The target is an EexN family lipoprotein from Enterobacterales.

Target sequence: MKKSIYLISAVVLAISITACKEQKSEAWYKDHPTETYNTYSDCLKSGESSDNCEFSYRAAKMFARSDNPEISNKFTELFNKKDEIRKQLTN

Starting nanobody, numbered sequentially rather than by an antibody scheme: EVQLVESGGGLVQAGGSLGLSCSASGLTFSTNIMGWYRQAPGKQREFVARITNNGKTNYADTVKGRFTISRDNAKNTVYLQMNSLKPEDTAVYYCSSITEALFIYWGQGTLVTVSS

Backbone model:
Amino acid sequence: MKKSIYLISAVVLAISITACKEQKSEAWYKDHPTETYNTYSDCLKSGESSDNCEFSYRAAKMFARSDNPEISNKFTELFNKKDEIRKQLTN
Amino acid sequence: EVQLVESGGGLVQAGGSLGLSCSASGLTFSTNIMGWYRQAPGKQREFVARITNNGKTNYADTVKGRFTISRDNAKNTVYLQMNSLKPEDTAVYYCSSITEALFIYWGQGTLVTVSS
Repeated sequence: MKKSIYLISAVVLAISITACKEQKSEAWYKDHPTETYNTYSDCLKSGESSDNCEFSYRAAKMFARSDNPEISNKFTELFNKKDEIRKQLTN
Repeated sequence: EVQLVESGGGLVQAGGSLGLSCSASGLTFSTNIMGWYRQAPGKQREFVARITNNGKTNYADTVKGRFTISRDNAKNTVYLQMNSLKPEDTAVYYCSSITEALFIYWGQGTLVTVSS
């Protein structure tokens, strides 16, 4: 009985924890431009300083220099937003 | 590992003065925006003061003229001089550091109690 209840609760908690708290490597972010964009964009809004935010920031810098203009333009726009936010803080 | 360690909190009478400091390690202090926030019991954390890497300061309207933020990049330390303290200034004061990537790091806080 406890084992069955624990397994059901663990599955629900693990799904929620995995979806919300899974950490990715910097190398993983460098292979996943969409998740990199979304993660760093959320970090800009929250100011979160987690490893995922740091690693997605580093990957975003690489994507801004990409030879693929769809990718590089998207990330350049994101860094323009970052620079505007910083300008407002320092005004 | 980034660490921000506040000190200087304590009990003070209304009208008195108190100096807070925050020592930082594990980050590039000279390029970061440093700041102070506070949280009174049952209230949301609120902005108090900010100092840029170039030394430009900003203050909440409720503390202007009474509080002064400063920084010493050689010591990796930011300061908050609080004068003309009021009971409404009672709060836990948190040091903050904002990186060029706009990540915010927080200290553990130091309690300031202003008695009437």

All structures and binding changes here are computed predictions, not measurements.

What happens with T52->S, N53->E and A101->M together? In the binder's CDR2 loop, T52 rests against target T90 and N53 hydrogen-bonds to target R86. In CDR3, A101 touches target Y57 and its backbone bonds to target Y40.

Result: Predicted affinity is far lower, so the starting design remains the running best. The variant cannot be placed reliably on the target, and no single swap can be blamed.

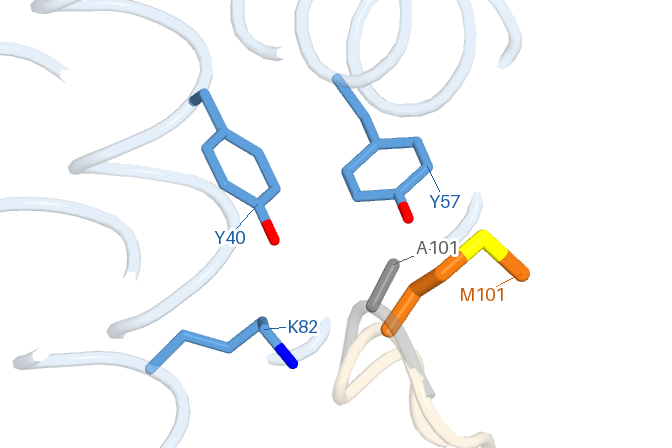
A101->M beside target Y40, Y57 and K82, with the old side chain gray, the new one orange and target residues blue. Here and below, any dashes link polar atoms that lie close in one sampled model; some don't hold up in repeat predictions, and the text doesn't count them.

How does the binder fare with T31->G and N32->T in CDR1, plus I104->V in CDR3? The T31 backbone bonds to target R86, and N32 has no consistent contact. I104 lies against target G47, and its backbone bonds to target G47 and S49.

Result: This variant is expected to be a weaker binder and is dropped. Its placement is uncertain, so contacts cannot explain the loss.

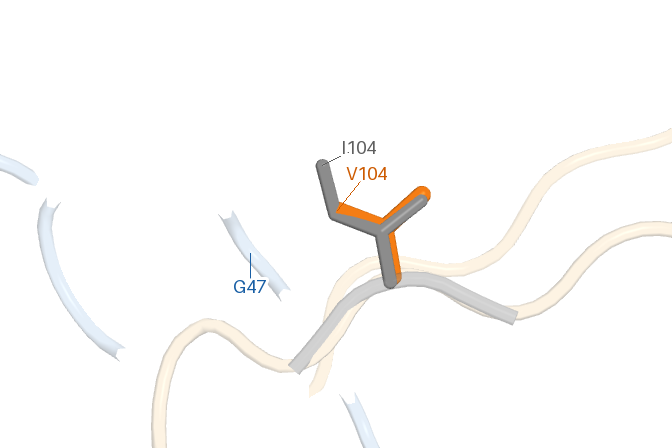
I104->V next to target G47.

What about I33->P, I98->L and I104->R? I33 in CDR1 leans on target R86 and T90, I98 in CDR3 grazes target L89, and I104 holds target G47 and S49.

Result: The trio is predicted to diminish binding sharply and is discarded. No dependable complex emerges. Proline could distort CDR1, but this trial does not separate the swaps.

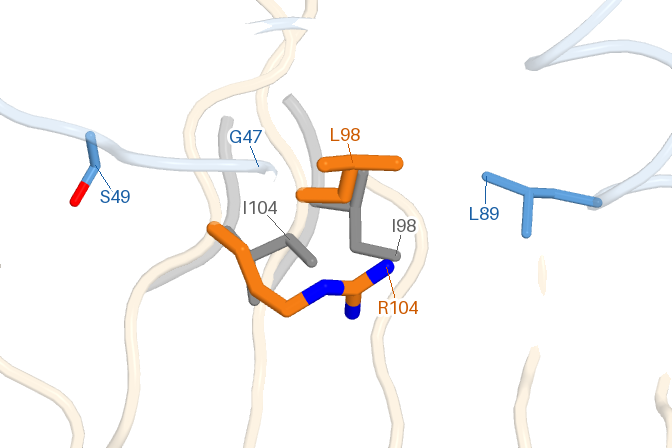
I104->R and I98->L, overlaid on the earlier pose, with target G47, S49 and L89.

What do T31->Y, T52->S and T99->N do? The T31 backbone bonds to target R86, T52 meets target T90, and T99 in CDR3 only brushes R86.

Result: They are predicted to boost binding, and all enter the running best. Y31 and S52 keep the old contacts, while the N99 backbone bonds to target R86. Binder I33 gains target L89, and binder K56 loses its bond to the backbone of target T90. A closer fit along this target helix may explain the gain, though no swap can be credited alone.

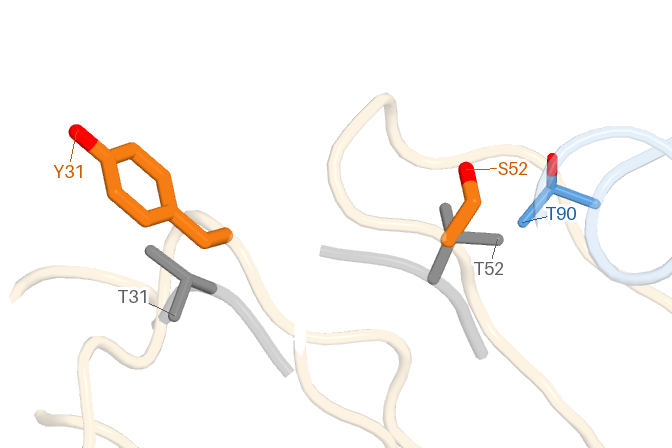
T31->Y and T52->S, shown with target T90.

What follows from L102->P alone? This CDR3 leucine nestles among target L44, K82, I85 and R86.

Result: Predicted affinity is lower, and leucine stays. The binder docks differently, with P102 against target K61, A64, R65 and F79. Proline is short and constrains the backbone, so it probably cannot fill the original site.

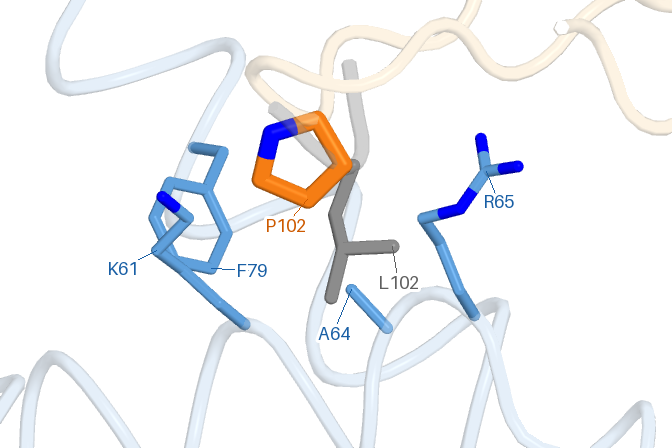
L102->P with target K61, A64, R65 and F79, the old binder overlaid on the new pose.

How do K56->N, I98->W and A101->Y work out? K56 in CDR2 now skims target T90 and N91, I98 rests on target L89, and A101 meets target Y40 and Y57.

Result: A much weaker binder is expected, and the running best stands. There is no trustworthy pose to inspect. Large rings may crowd CDR3, but that is only an inference.

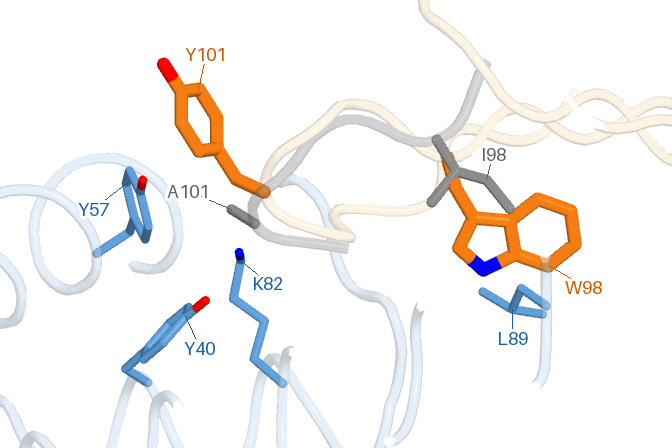
A101->Y and I98->W among target Y40, Y57, K82 and L89.

What if the swap is L102->M? The leucine sits between target L44 and the target helix carrying K82, I85 and R86.

Result: Predicted affinity is higher, and M102 joins the running best. It keeps target L44, K82 and R86 and trades I85 for L89, which binder I33 no longer touches. Unlike proline, methionine offers a long, flexible, nonpolar side chain, which may follow this space between helices better than branched leucine.

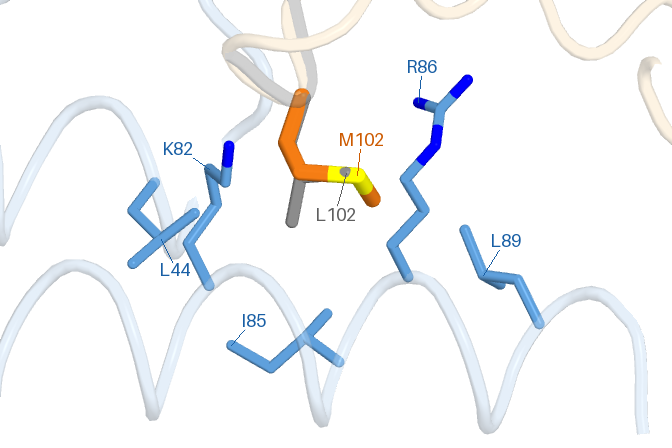
L102->M among target L44, K82, I85, R86 and L89.

What does F103->Y change? This CDR3 phenylalanine is surrounded by target Y40, E48, S49, C53, E54 and Y57.

Result: The swap is predicted to diminish binding greatly, so F103 stays. The variant finds no reliable placement. Tyrosine adds only a hydroxyl, suggesting that the site lacks either room or a hydrogen-bond partner for a polar tip.

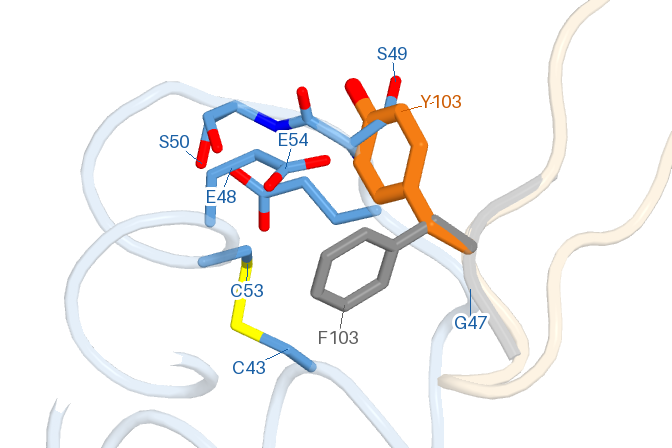
F103->Y, overlaid on the earlier pose, with target C43, G47, E48, S49, S50, C53 and E54.

Where do R50->V, N99->T and I104->H lead? R50 in CDR2 touches target L89 and bonds to its backbone. The N99 backbone bonds to target R86, and I104 lies on target G47, bonding backbone to backbone.

Result: This is expected to be a stronger binder and becomes the running best. V50 still touches target L89, without the bond, and T99 keeps the bond to target R86. H104 keeps the G47 bond and adds a backbone bond to target S49. Binder I33 and framework F47 now touch L89, and binder N58 bonds to its backbone, while binder Y31 loses its R86 bond. Replacing arginine with compact valine may let a nonpolar cradle close around L89, though the swaps are not tested separately.

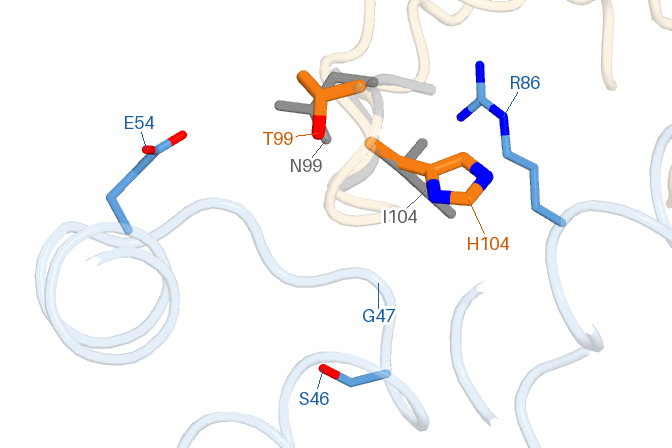
I104->H and N99->T with target S46, G47, E54 and R86.

What is the effect of N53->W? The CDR2 asparagine now makes only glancing contact with target R86.

Result: Predicted affinity falls, and the swap is set aside. W53 finds no lasting partner, and binder F47 loses target L89. The ring seems to disturb nearby packing while adding none.

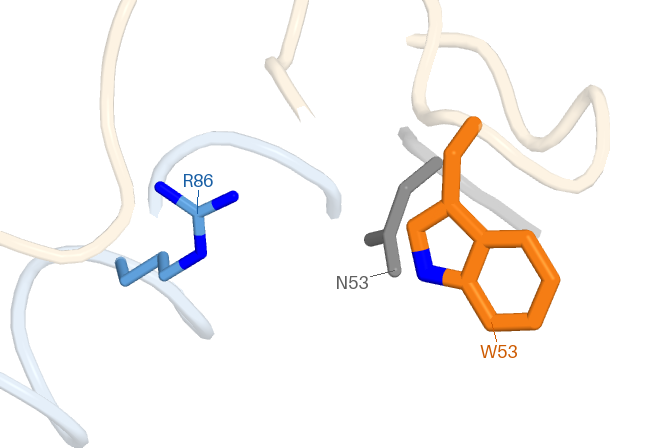
N53->W near target R86.

And A101->W? The alanine sits against target Y40 and Y57, with its backbone bonded to Y40.

Result: Predicted affinity is much lower, so alanine remains. W101 keeps those contacts, binder F103 gains target C43, and binder F47 loses target L89. These changes hardly explain so large a drop, though the extra bulk may strain the fit.

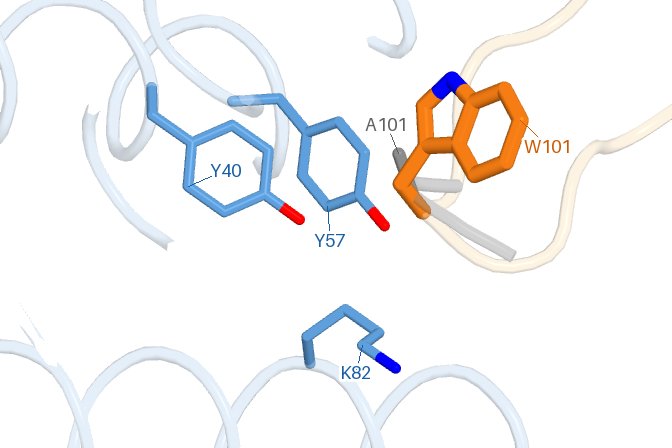
A101->W beside target Y40, Y57 and K82.

What comes of Y31->F, I33->P and E100->T? Y31 grazes target R86, I33 lies against target R86, L89 and T90, and the backbone of E100 in CDR3 bonds to target K82.

Result: The variant is expected to be a far weaker binder and is dropped. Its pose is unresolved. Both trials containing I33->P fare badly, which casts suspicion on proline without isolating it.

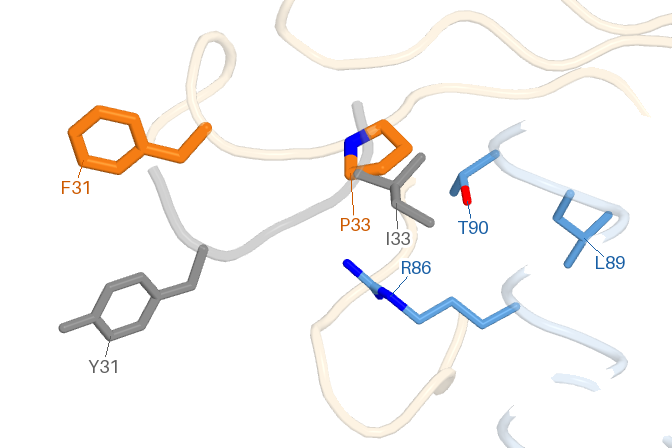
I33->P and Y31->F with target R86, L89 and T90.

How does CDR3 respond to T99->I, F103->P and Y105->D? The T99 backbone bonds to target R86, and F103 fills the site around target Y40, C53 and Y57. Y105 touches target S49 and hydrogen-bonds to target E54.

Result: The set is predicted to diminish binding severely and is not kept. No clear docking emerges. Plausibly, proline leaves the aromatic site empty and aspartate repels target E54.

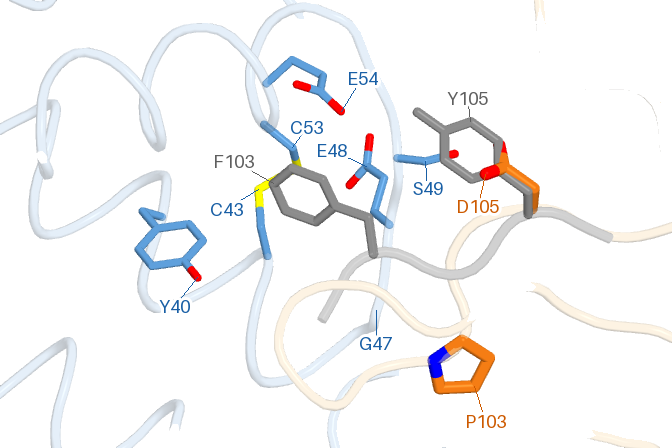
F103->P and Y105->D, overlaid on the earlier pose, with target Y40, C43, G47, E48, S49, C53 and E54.

What about S52->D, A101->T and F103->H? S52 touches target T90, while A101 and F103 both meet target Y40 and Y57, with F103 also reaching target E48, S49, C53 and E54.

Result: Predicted affinity is far lower, leaving the running best unchanged. The complex is too uncertain to read. Histidine may be too polar for the phenylalanine site, but the other swaps could contribute.

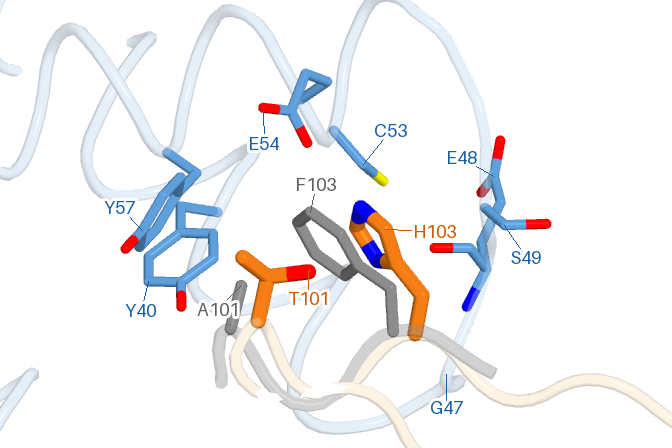
F103->H and A101->T with target Y40, G47, E48, S49, C53, E54 and Y57.

What happens when E100->D shortens an acidic side chain? The glutamate bonds to target K82 through its own backbone.

Result: Predicted affinity is about the same, and E100 is retained. D100 keeps that bond and adds a salt bridge to K82, while binder T99 loses its bond to target R86. The gain and loss may cancel.

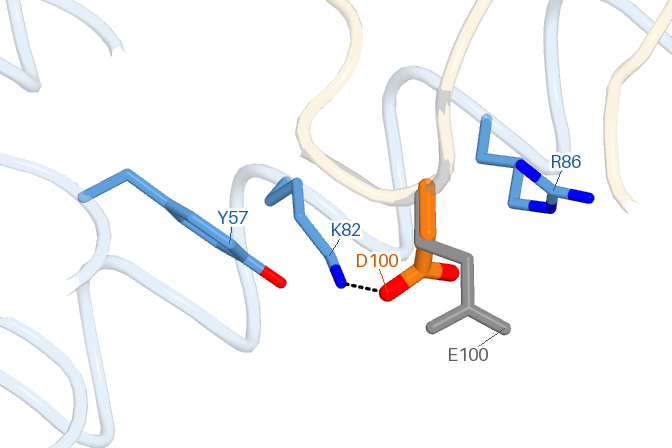
E100->D near target Y57, K82 and R86.

How do Y31->W, N53->W and Y105->H fare? Y31 and N53 lightly touch target R86, while Y105 rests on target S49 and bonds to target E54.

Result: A weaker binder is expected, so none is carried forward. W31 still only grazes R86, W53 has no stable contact, and H105 keeps S49 but loses the E54 bond. Binder I33 also loses target L89. The missing bond may matter, although N53->W alone already lowers predicted affinity.

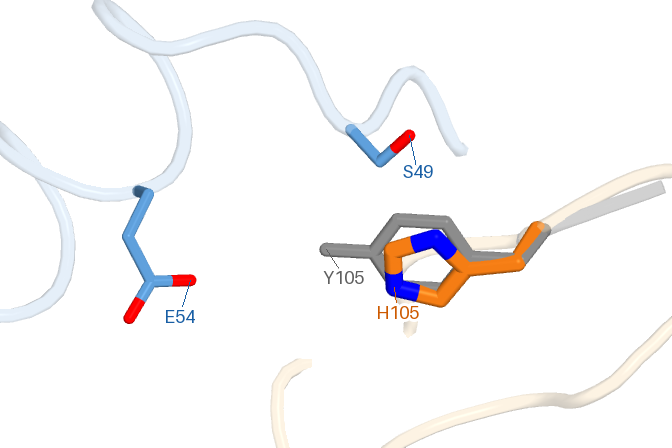
Y105->H beside target S49 and E54.

What do I33->D, N58->Q and A101->L bring? I33 contacts target R86, L89 and T90. N58 in CDR2 bonds to the backbone of target L89 and touches target T90 and N91, and A101 adjoins target Y40 and Y57.

Result: They are predicted to diminish binding steeply and are discarded. The pose is unreliable, so a charge beside target L89 and crowding at binder position 101 are only possible causes.

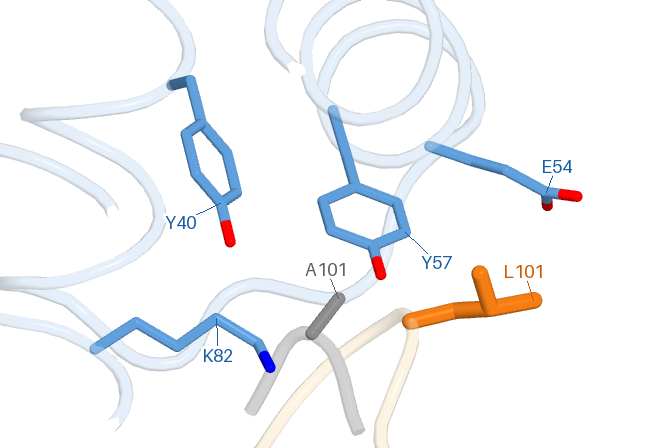
A101->L with target Y40, E54, Y57 and K82.

What if Y31->A, N58->G and I98->T are combined? Y31 brushes target R86, N58 engages target L89, T90 and N91, and I98 skims R86 and L89.

Result: Predicted affinity is much lower, and the running best holds. A31 and T98 form backbone bonds to target R86, T98 and binder M102 settle against target L89, and binder K56 gains target T90. However, G58 loses steady contact, binder F47 and V50 leave L89, and binder F103 leaves target Y57. Those losses apparently outweigh the gains.

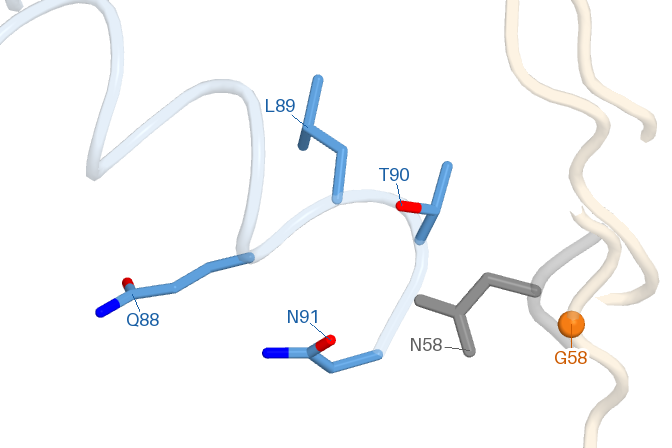
N58->G near target Q88, L89, T90 and N91.

What does I98->L do by itself? The isoleucine has only marginal contact with target R86 and L89.

Result: The variant is expected to be a much weaker binder, so I98 stays. L98 and binder Y31 gain backbone bonds to target R86, but binder I33 loses target T90, and binder F47 and V50 lose target L89. Isoleucine's branching may support the surrounding surface in a way leucine's cannot.

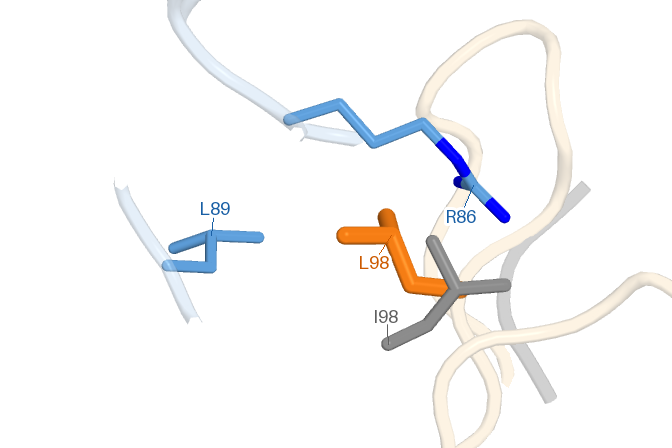
I98->L beside target R86 and L89.

Which design is best overall? It is the one carrying T31->Y, R50->V, T52->S, L102->M and I104->H, with position 99 back at threonine. Its predicted affinity is far higher than the starting design's, and its interface is modelled with confidence.

Final sequence: EVQLVESGGGLVQAGGSLGLSCSASGLTFSYNIMGWYRQAPGKQREFVAVISNNGKTNYADTVKGRFTISRDNAKNTVYLQMNSLKPEDTAVYYCSSITEAMFHYWGQGTLVTVSS

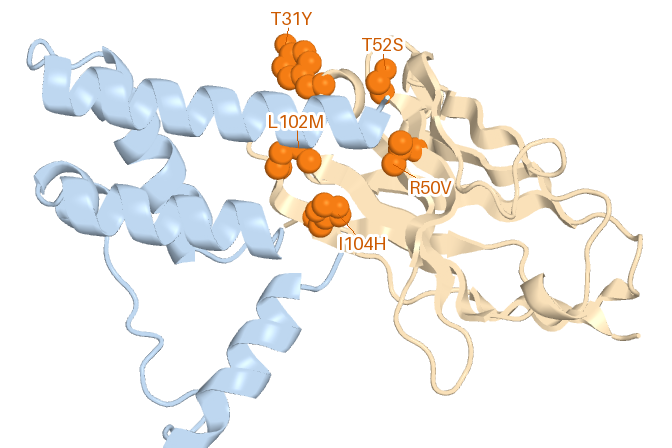
The whole final complex, with the target pale blue, the binder pale orange and side chains that differ from the start as orange spheres.

What does this target want from a binder? In CDR3, the predictions favor a small alanine at 101 against target Y40 and Y57, a flexible, nonpolar methionine at 102 between target L44 and R86, and phenylalanine at 103 in the site lined by target Y40, C53 and Y57. Binder Y105 supplies a hydrogen bond to target E54. Binder positions 99, 100 and 104 bond through their backbones to target R86, K82, and G47 and S49, respectively, and accept some side-chain variation.

The predictions also favor a nonpolar cradle for target L89, built from binder I33, F47 and V50 and probably supported by I98. Beside it, binder N58 bonds to the target backbone and a small S52 meets target T90.

They disfavor bulk at binder positions 101 and 53, proline at 102, a hydroxyl on the ring at 103 and leucine at 98. Proline or charge at 33 is also suspect, though seen only in combined swaps. An extra hydrogen bond or salt bridge does not by itself ensure higher predicted affinity, especially when the packing around target L89 loosens.